The target is thioredoxin from Mycoplasmopsis felifaucium.

Target sequence: MKLLPWKDVERFIKHSENNKDVFFVFFTVENNQICKIMKRIMYSVENKYKDRQDILFYEVNAIESGLYMQPGTEYQLLEVPTFCVIQNKKIKYLGHNFYPEEILVDWIDEVCE

Starting minibinder sequence: NLYKDPSEVKKGESVKLGDVKVSPEYRIYKKNNIVELVMTIEKNGVTFSIIMPLDLKKTKFSKDDLEEIADAGERWAKQLAEEFAK

The two are predicted to dock like this:
């Protein structure tokens, strides 16, 4: 999963030419055990969609993003890791801490239907 | 804050792998279409919990099929035990 600055990921989402493109954004911090666990799970999730050019996976450092511990933001980054599925510039699914692969896959498949 | 008294609380089977024990508990909130899956992890004399709220309207699980939710939660507890045992 590619780690990028939030400003770049946000720009890709806002300027996406295809409203059906799915962006999976994975917000993490360094030296966090749940983030380490979820990185391994997220590798498996991303690999399942490796042949899909319309499903894009990005990791963002939550602290670098400026969203971490900021109440009132739409990403709700008061907990890490945070999982965000975005389509058509709207958050379709949002979750925190731990989600198994099958739930994350369900989120992606639901928005692709 | 968002959820008061659950409609039902169930405890799942604990998973033990080496020095790791994961114990699932399911809190079902039918009025909100939410299941809170609480995973209690015990490792090296330390105990903590991870809370995973599932919005049933945004998953494939039926809110009326508690056996399906419990079976999935046991698989997920096993996955957590495996990850924490690494």
């Amino acid at each position: 999963m590619k780690l990028l600055p939030w400003k770049d990921v946000e720009r890709f989402i806002k300027h996406s030419e295809n409203n059906k493109d799915v962006f999976f954004v994975f917000f993490t911090v360094e030296n966090n055990q749940i983030c380490k666990i979820m990185k391994r799970i997220m590798y498996s999730v991303e690999n399942k969609y490796k042949d899909r050019q319309d499903i894009l996976f990005y990791e963002v450092n939550a602290i670098e993003s400026g969203l971490y511990m900021q109440p009132g933001t739409e990403y709700q980054l008061l907990e890490v890791p945070t999982f965000c599925v975005i389509q058509n510039k709207k958050i379709k699914y949002l979750g925190h801490n731990f989600y198994p692969e099958e739930i994350l896959v369900d989120w992606i498949d639901e928005v692709c239907e | 804050n968002l959820y008061k008294d659950p409609s039902e609380v169930k405890k799942g089977e604990s998973v033990k792998l080496g020095d790791v024990k994961v114990s699932p508990e399911y809190r079902i909130y039918k009025k909100n279409n939410i299941v809170e899956l609480v995973m209690t992890i015990e490792k090296n004399g330390v105990t903590f919990s991870i809370i995973m709220p599932l919005d049933l309207k945004k998953t494939k699980f039926s809110k009326d099929d508690l056996e399906e939710i419990a079976d999935a939660g046991e698989r997920w507890a096993k996955q957590l035990a495996e990850e924490f045992a690494k």

All structures and binding outcomes here are inferred by computation, not measured.

## Candidate 1

Problem: We are deciding which designs to keep, so should the binder's I50Y/F61I/F84H variant bind worse than the starting design?

Solution: Yes, it is predicted to bind worse. Originally, binder I50 and F84 both rest on target I34, F84 also reaches Q33 and I37, and F61 grazes target E102 and I103. The variant has no reliable pose, perhaps because tyrosine and histidine bring polar groups to the greasy patch around I34. The starting design remains the running best.

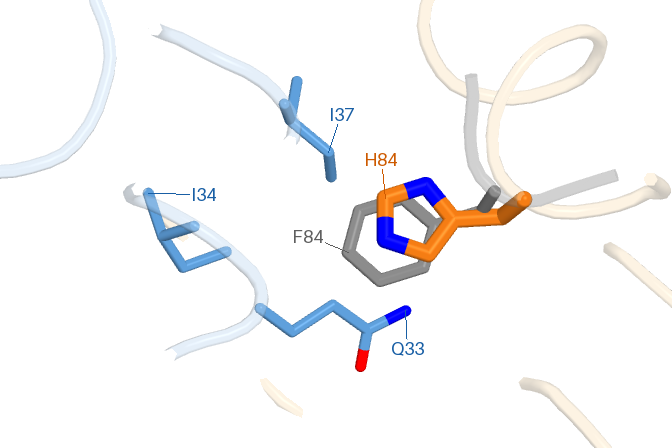
F84H on the earlier pose near target Q33, I34 and I37, with the old side chain gray, the new orange and target residues blue. In every panel, a dashed line is a polar contact in that particular model; the discussion ignores those that don't recur across predictions.

## Candidate 2

Problem: How does L54V/L80K/E83P look for binding?

Solution: Poor; predicted binding deteriorates. Binder L54 only brushes target Y99, but L80 lies against target F98, and E83 touches target I37 while forming a salt bridge with R40. The variant cannot be placed with confidence. Lysine puts charge at a hydrophobic contact, and proline removes the acid and can disrupt the binder's helix, so either might be responsible.

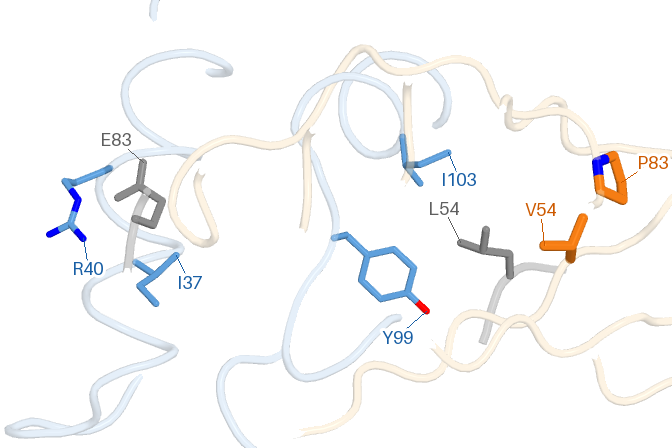
E83P and L54V on the earlier pose, with target I37, R40, Y99 and I103.

## Candidate 3

Problem: Might you tell me whether I50Q/K58R/E83P makes this a weaker binder?

Solution: Yes, a weaker binder in the prediction, with no dependable pose. Glutamine replaces the hydrophobic side chain facing target I34, and proline again removes the partner of target R40. Binder K58 only skims target Y93 and its replacement keeps the charge, so that mutation seems the mildest.

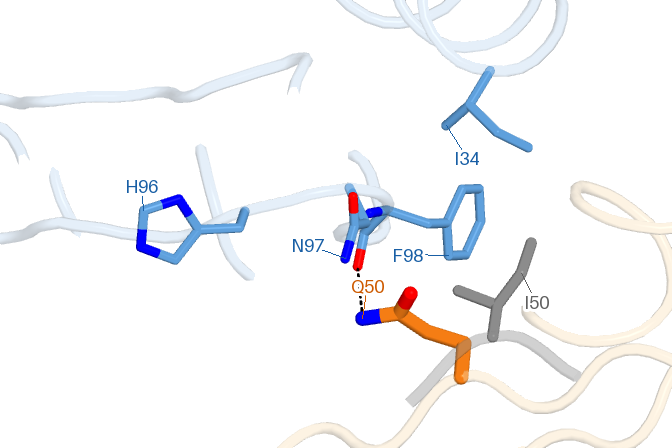
I50Q with target I34, H96, N97 and F98.

## Candidate 4

Problem: Suppose someone swaps in I51Y/P53V/E83R. Is that an upgrade for binding?

Solution: No, a predicted downgrade. In the running best, binder I51 lightly touches target N97, and the backbone of P53 hydrogen-bonds to target Y99. The variant's placement is uncertain. Arginine at 83 could repel target R40, though the strand mutations may also contribute.

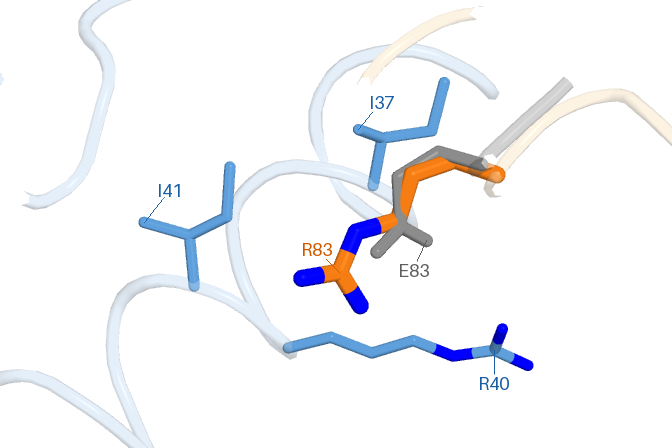
E83R with target I37, R40 and I41.

## Candidate 5

Problem: Would the E68F variant bind less well than the running best?

Solution: Yes, it is expected to bind less well. E68, in the binder's helix, has no steady contact with the target, and the variant yields no trustworthy pose. The contacts do not explain this result.

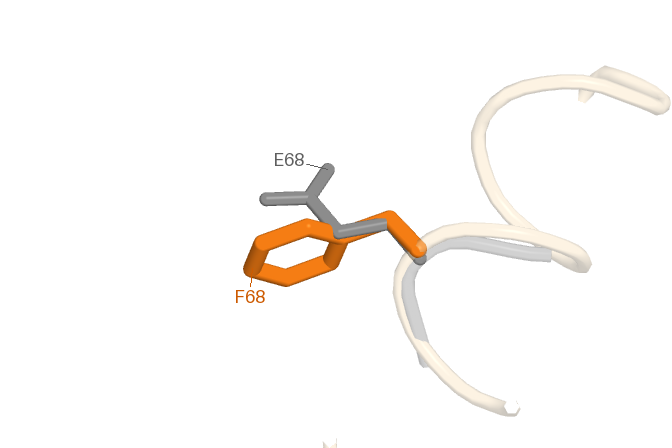
E68F, with no target residue close enough to draw.

## Candidate 6

Problem: As we choose what to keep, should I50L/W76H/F84N bind worse than the running best?

Solution: Yes, worse by prediction, and without a convincing pose. Binder W76 covers target P100, E102 and I103 and hydrogen-bonds to E102, while I50 and F84 share target I34. Leucine is a modest change, but histidine and asparagine are smaller and more polar than the residues they replace, which probably costs hydrophobic contact.

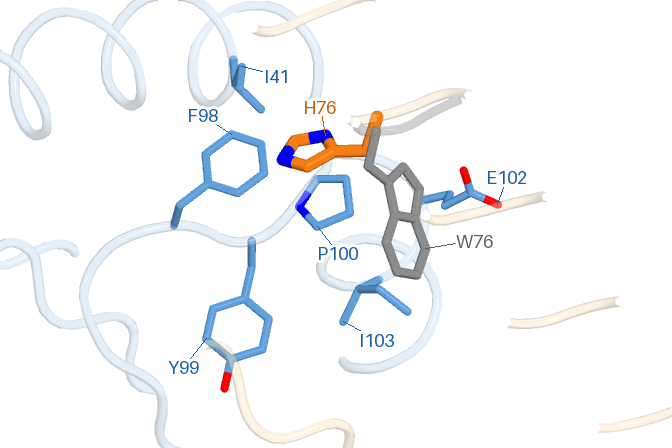
W76H on the earlier pose, with target I41, F98, Y99, P100, E102 and I103.

## Candidate 7

Problem: How does E83R alone look for binding?

Solution: Poor; computed binding declines. Binder E83 leans on target I37 and pairs with R40, and with arginine there the complex is no longer confidently modelled. This mutation is enough by itself, plausibly because it turns attraction to R40 into repulsion.

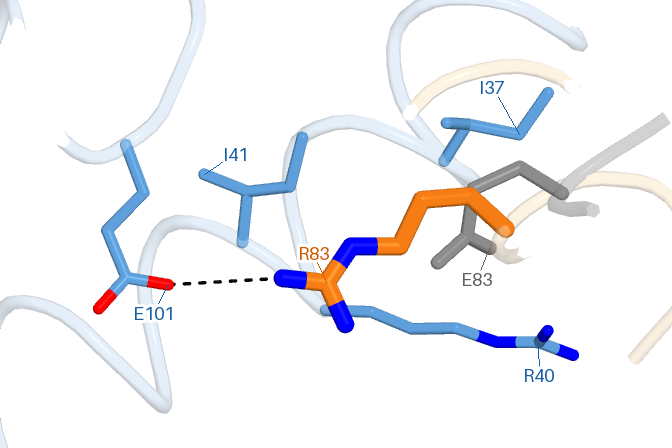
E83R with target I37, R40, I41 and E101.

## Candidate 8

Problem: I wonder whether Q79K/E83D/F84A makes the binder weaker.

Solution: Yes, it is modelled as weaker, with no settled pose. Binder Q79 has only glancing contacts, including target I41 and F98. Aspartate keeps the charge at 83 but may be too short to reach target R40, and alanine removes the ring that covers target Q33, I34 and I37. The separate effects are unknown.

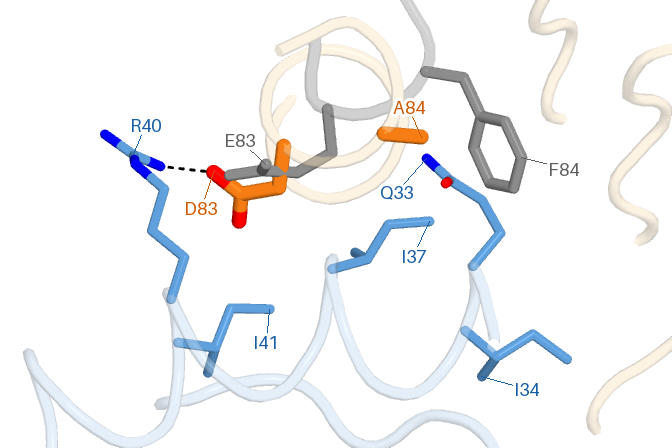
F84A and E83D with target Q33, I34, I37, R40 and I41.

## Candidate 9

Problem: Suppose L54M/E83Q/K86D goes in. Would binding get an upgrade?

Solution: No, a computed downgrade, and the pose is unreliable. Binder K86 sits near the like-charged target R40, so aspartate might seem helpful, while L54 hardly meets target Y99. Glutamine at 83, however, cannot form the salt bridge with R40, which may outweigh any benefit.

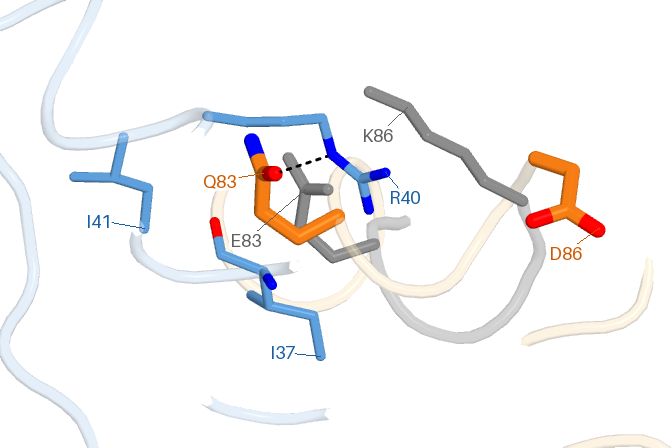
E83Q and K86D with target I37, R40 and I41.

## Candidate 10

Problem: Would P53K bind the target less well than the running best?

Solution: No, it is predicted to bind better. This binder strand position makes a backbone hydrogen bond to target Y99 both before and after, so the contacts do not account for the gain. Lysine generally suits a strand better than proline, which may help. P53K is carried forward as the running best.

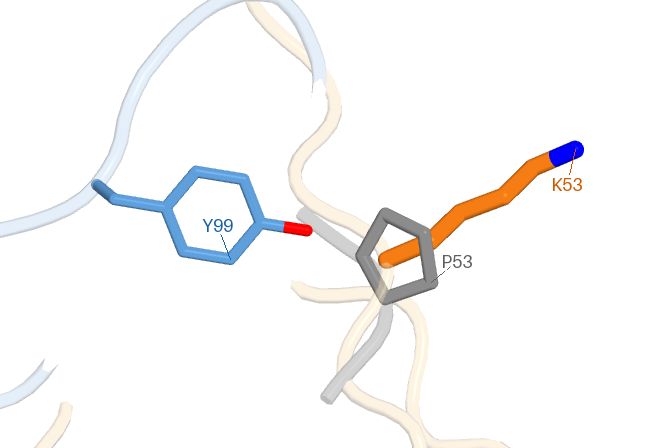
P53K with target Y99.

## Candidate 11

Problem: In sorting these designs, should we expect K60L/E83V/K86R to bind worse than the running best?

Solution: Yes, far worse in the prediction. Binder K60 forms a salt bridge with target D106, as E83 does with target R40. Leucine and valine can make neither, and arginine at 86 leaves a positive charge near R40. Losing both pairings may explain why no credible pose emerges.

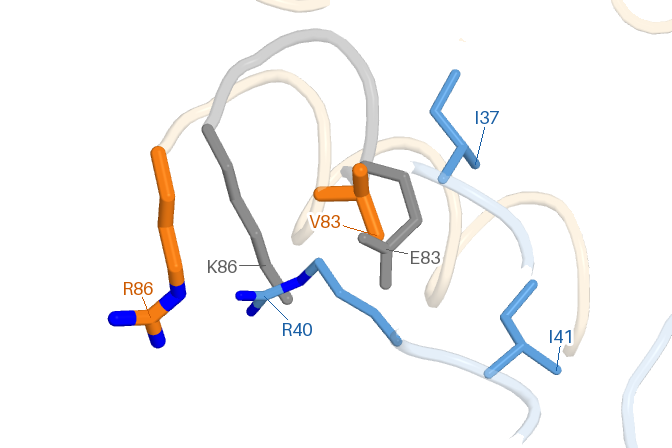
E83V and K86R with target I37, R40 and I41.

## Candidate 12

Problem: How does E68F/A72F/W76F look for binding?

Solution: Promising: predicted binding improves greatly, and the pose shifts. Binder E68 and A72 have no steady contacts beforehand. Now F68 lies on target P100, E102 and I103, the site W76 leaves, and F72 meets target I41, F98, Y99 and P100. F76 sits against target I37, M38 and F98.

Binder L37 and M39 also gain contact with target F98, and binder L54 with target I103. The binder gives up the salt bridges from K60 to target D106 and from R75 to target E102, along with the contact between L80 and target F98.

The rings, spaced along one helix face, appear to cover the target's hydrophobic surface well enough to repay those losses. E68F alone fares worse in candidate 5, so the credit goes to the set. All three mutations join P53K in the running best.

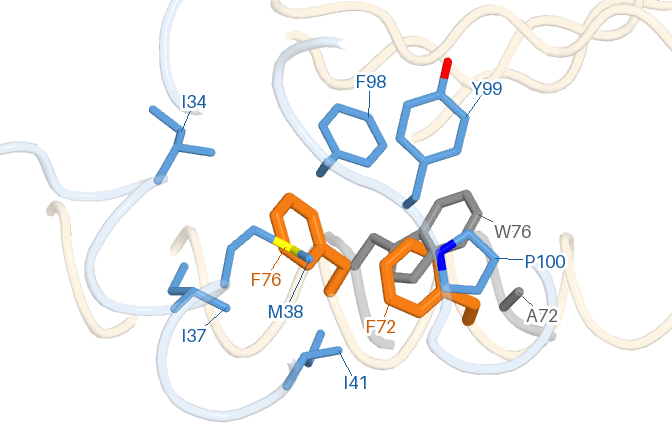
W76F and A72F, with the old binder laid onto the new pose, near target I34, I37, M38, I41, F98, Y99 and P100.

## Candidate 13

Problem: Could you tell me if F72Y/F76W/E83I gives a weaker binder?

Solution: Yes, it is predicted to be much weaker, with no secure placement. Binder F72 and F76 both touch target F98, where an added hydroxyl or a larger ring may fit badly. Isoleucine also removes the acid at 83, which in the shifted pose pairs with both K36 and R40 of the target.

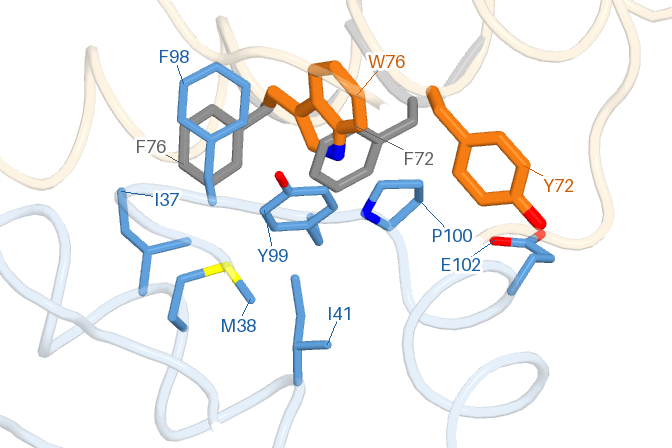
F72Y and F76W on the earlier pose, with target I37, M38, I41, F98, Y99, P100 and E102.

## Candidate 14

Problem: Say someone introduces K60R/Q79N/E83D. Would that be an upgrade?

Solution: No, a large predicted downgrade, leaving the pose in doubt. Binder K60 rests on target D106 and makes a backbone hydrogen bond to it, while Q79 and E83 touch target I37. Every mutation preserves charge, so length or shape may matter: asparagine could fall short of I37, and aspartate of target K36 and R40.

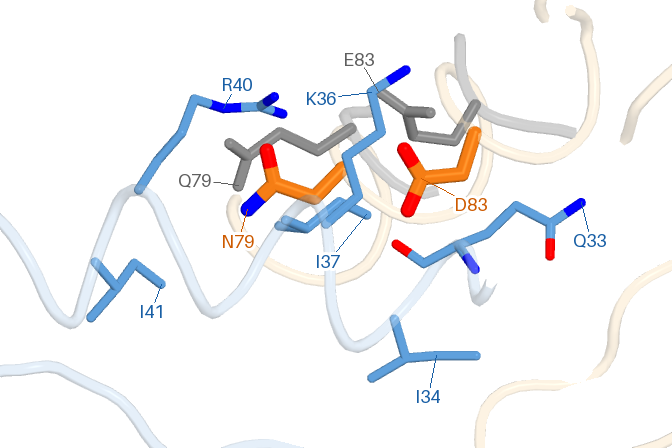
E83D and Q79N on the earlier pose, with target Q33, I34, K36, I37, R40 and I41.

## Candidate 15

Problem: Would the L54F variant bind less well than the running best?

Solution: Yes, far less well according to the model. Binder L54 nestles against target I103, and with phenylalanine no reliable pose is found. Both side chains are hydrophobic, so the ring may simply be the wrong size or shape here.

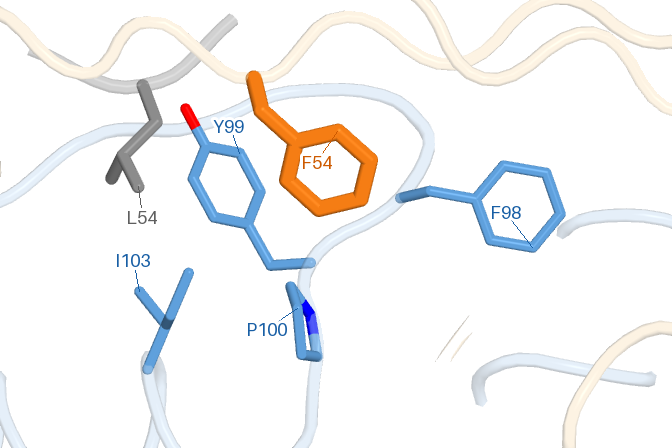
L54F with target F98, Y99, P100 and I103.

## Candidate 16

Problem: To decide whether to keep it, may I ask if E83R should bind worse than the present running best?

Solution: Yes, it is expected to bind far worse. Binder E83 contacts target Q33, K36 and I37 and forms salt bridges with K36 and R40. The arginine variant cannot be confidently positioned, which again suggests that this basic patch calls for an opposite charge.

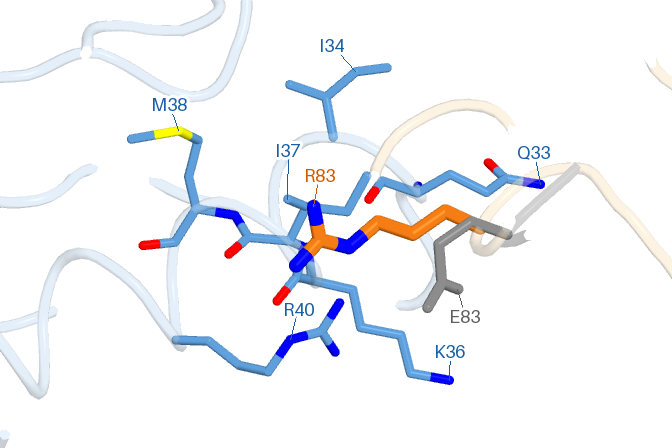
E83R on the earlier pose, with target Q33, I34, K36, I37, M38 and R40.

## Candidate 17

Problem: How does M52W/F61W/Q79D look for binding?

Solution: Poor; predicted binding deteriorates sharply. Binder W52 keeps methionine's contacts with target F98 and Y99 and adds P100 and I103. W61 stays on target I103, picks up E102, and hydrogen-bonds to D106 where F61 packs against it. D79 keeps target I37 and gains a salt bridge with R40. Binder K60 loses its backbone hydrogen bond to target D106, but the contacts do not readily explain so large a drop. The tryptophans may crowd the interface.

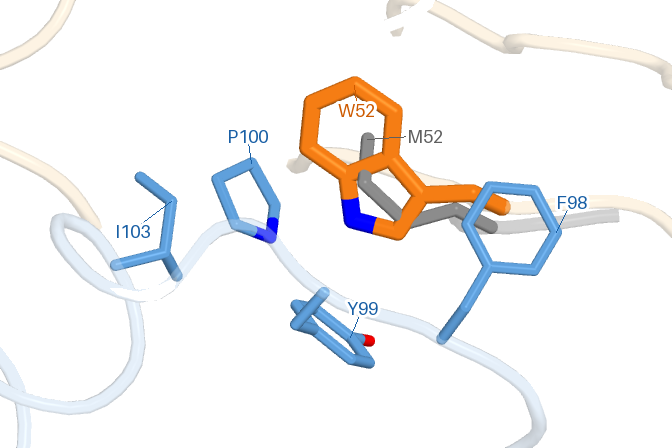
M52W with target F98, Y99, P100 and I103.

## The final design

The overall best is candidate 12, carrying P53K/E68F/A72F/W76F. It has a confidently modelled interface and is predicted to bind far better than the starting design.

Final sequence: NLYKDPSEVKKGESVKLGDVKVSPEYRIYKKNNIVELVMTIEKNGVTFSIIMKLDLKKTKFSKDDLEFIADFGERFAKQLAEEFAK

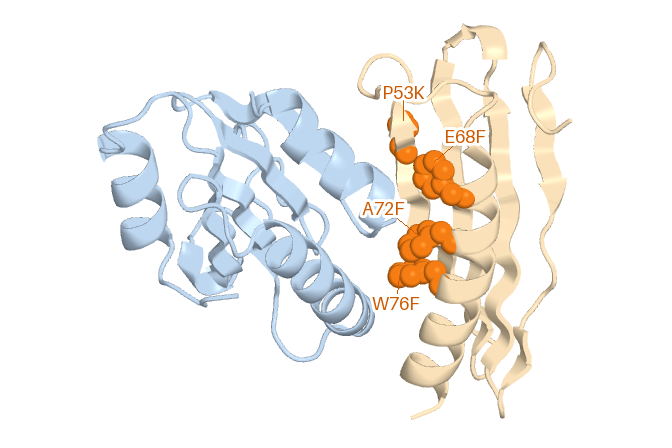
The final complex, with the target pale blue, the binder pale orange and side chains that differ from the start as orange spheres.

## What this target wants

The predictions favor hydrophobic cover over the target's F98–P100 loop and the neighboring helix residues I34, I37, M38, I41 and I103. Phenylalanines at binder 68, 72 and 76 supply it as a group. Binder L37, M39, I50 and M52 close in around target F98, while L54 and F61 meet target I103, and L80 and F84 meet target I37 and I34, respectively.

Around this core, the predictions favor glutamate at binder 83, facing target K36 and R40, and lysine over proline at 53. The backbones of binder 51 and 53 hydrogen-bond to target N97 and Y99, and binder K60 makes a backbone hydrogen bond to target D106.

The clearest things to avoid are arginine at binder 83, phenylalanine at 54, and phenylalanine at 68 without its partners. Polar replacements at 50, 80 and 84, and bulkier rings at 52, 61, 72 and 76, also accompany weaker predicted binding, though only in combination with other mutations.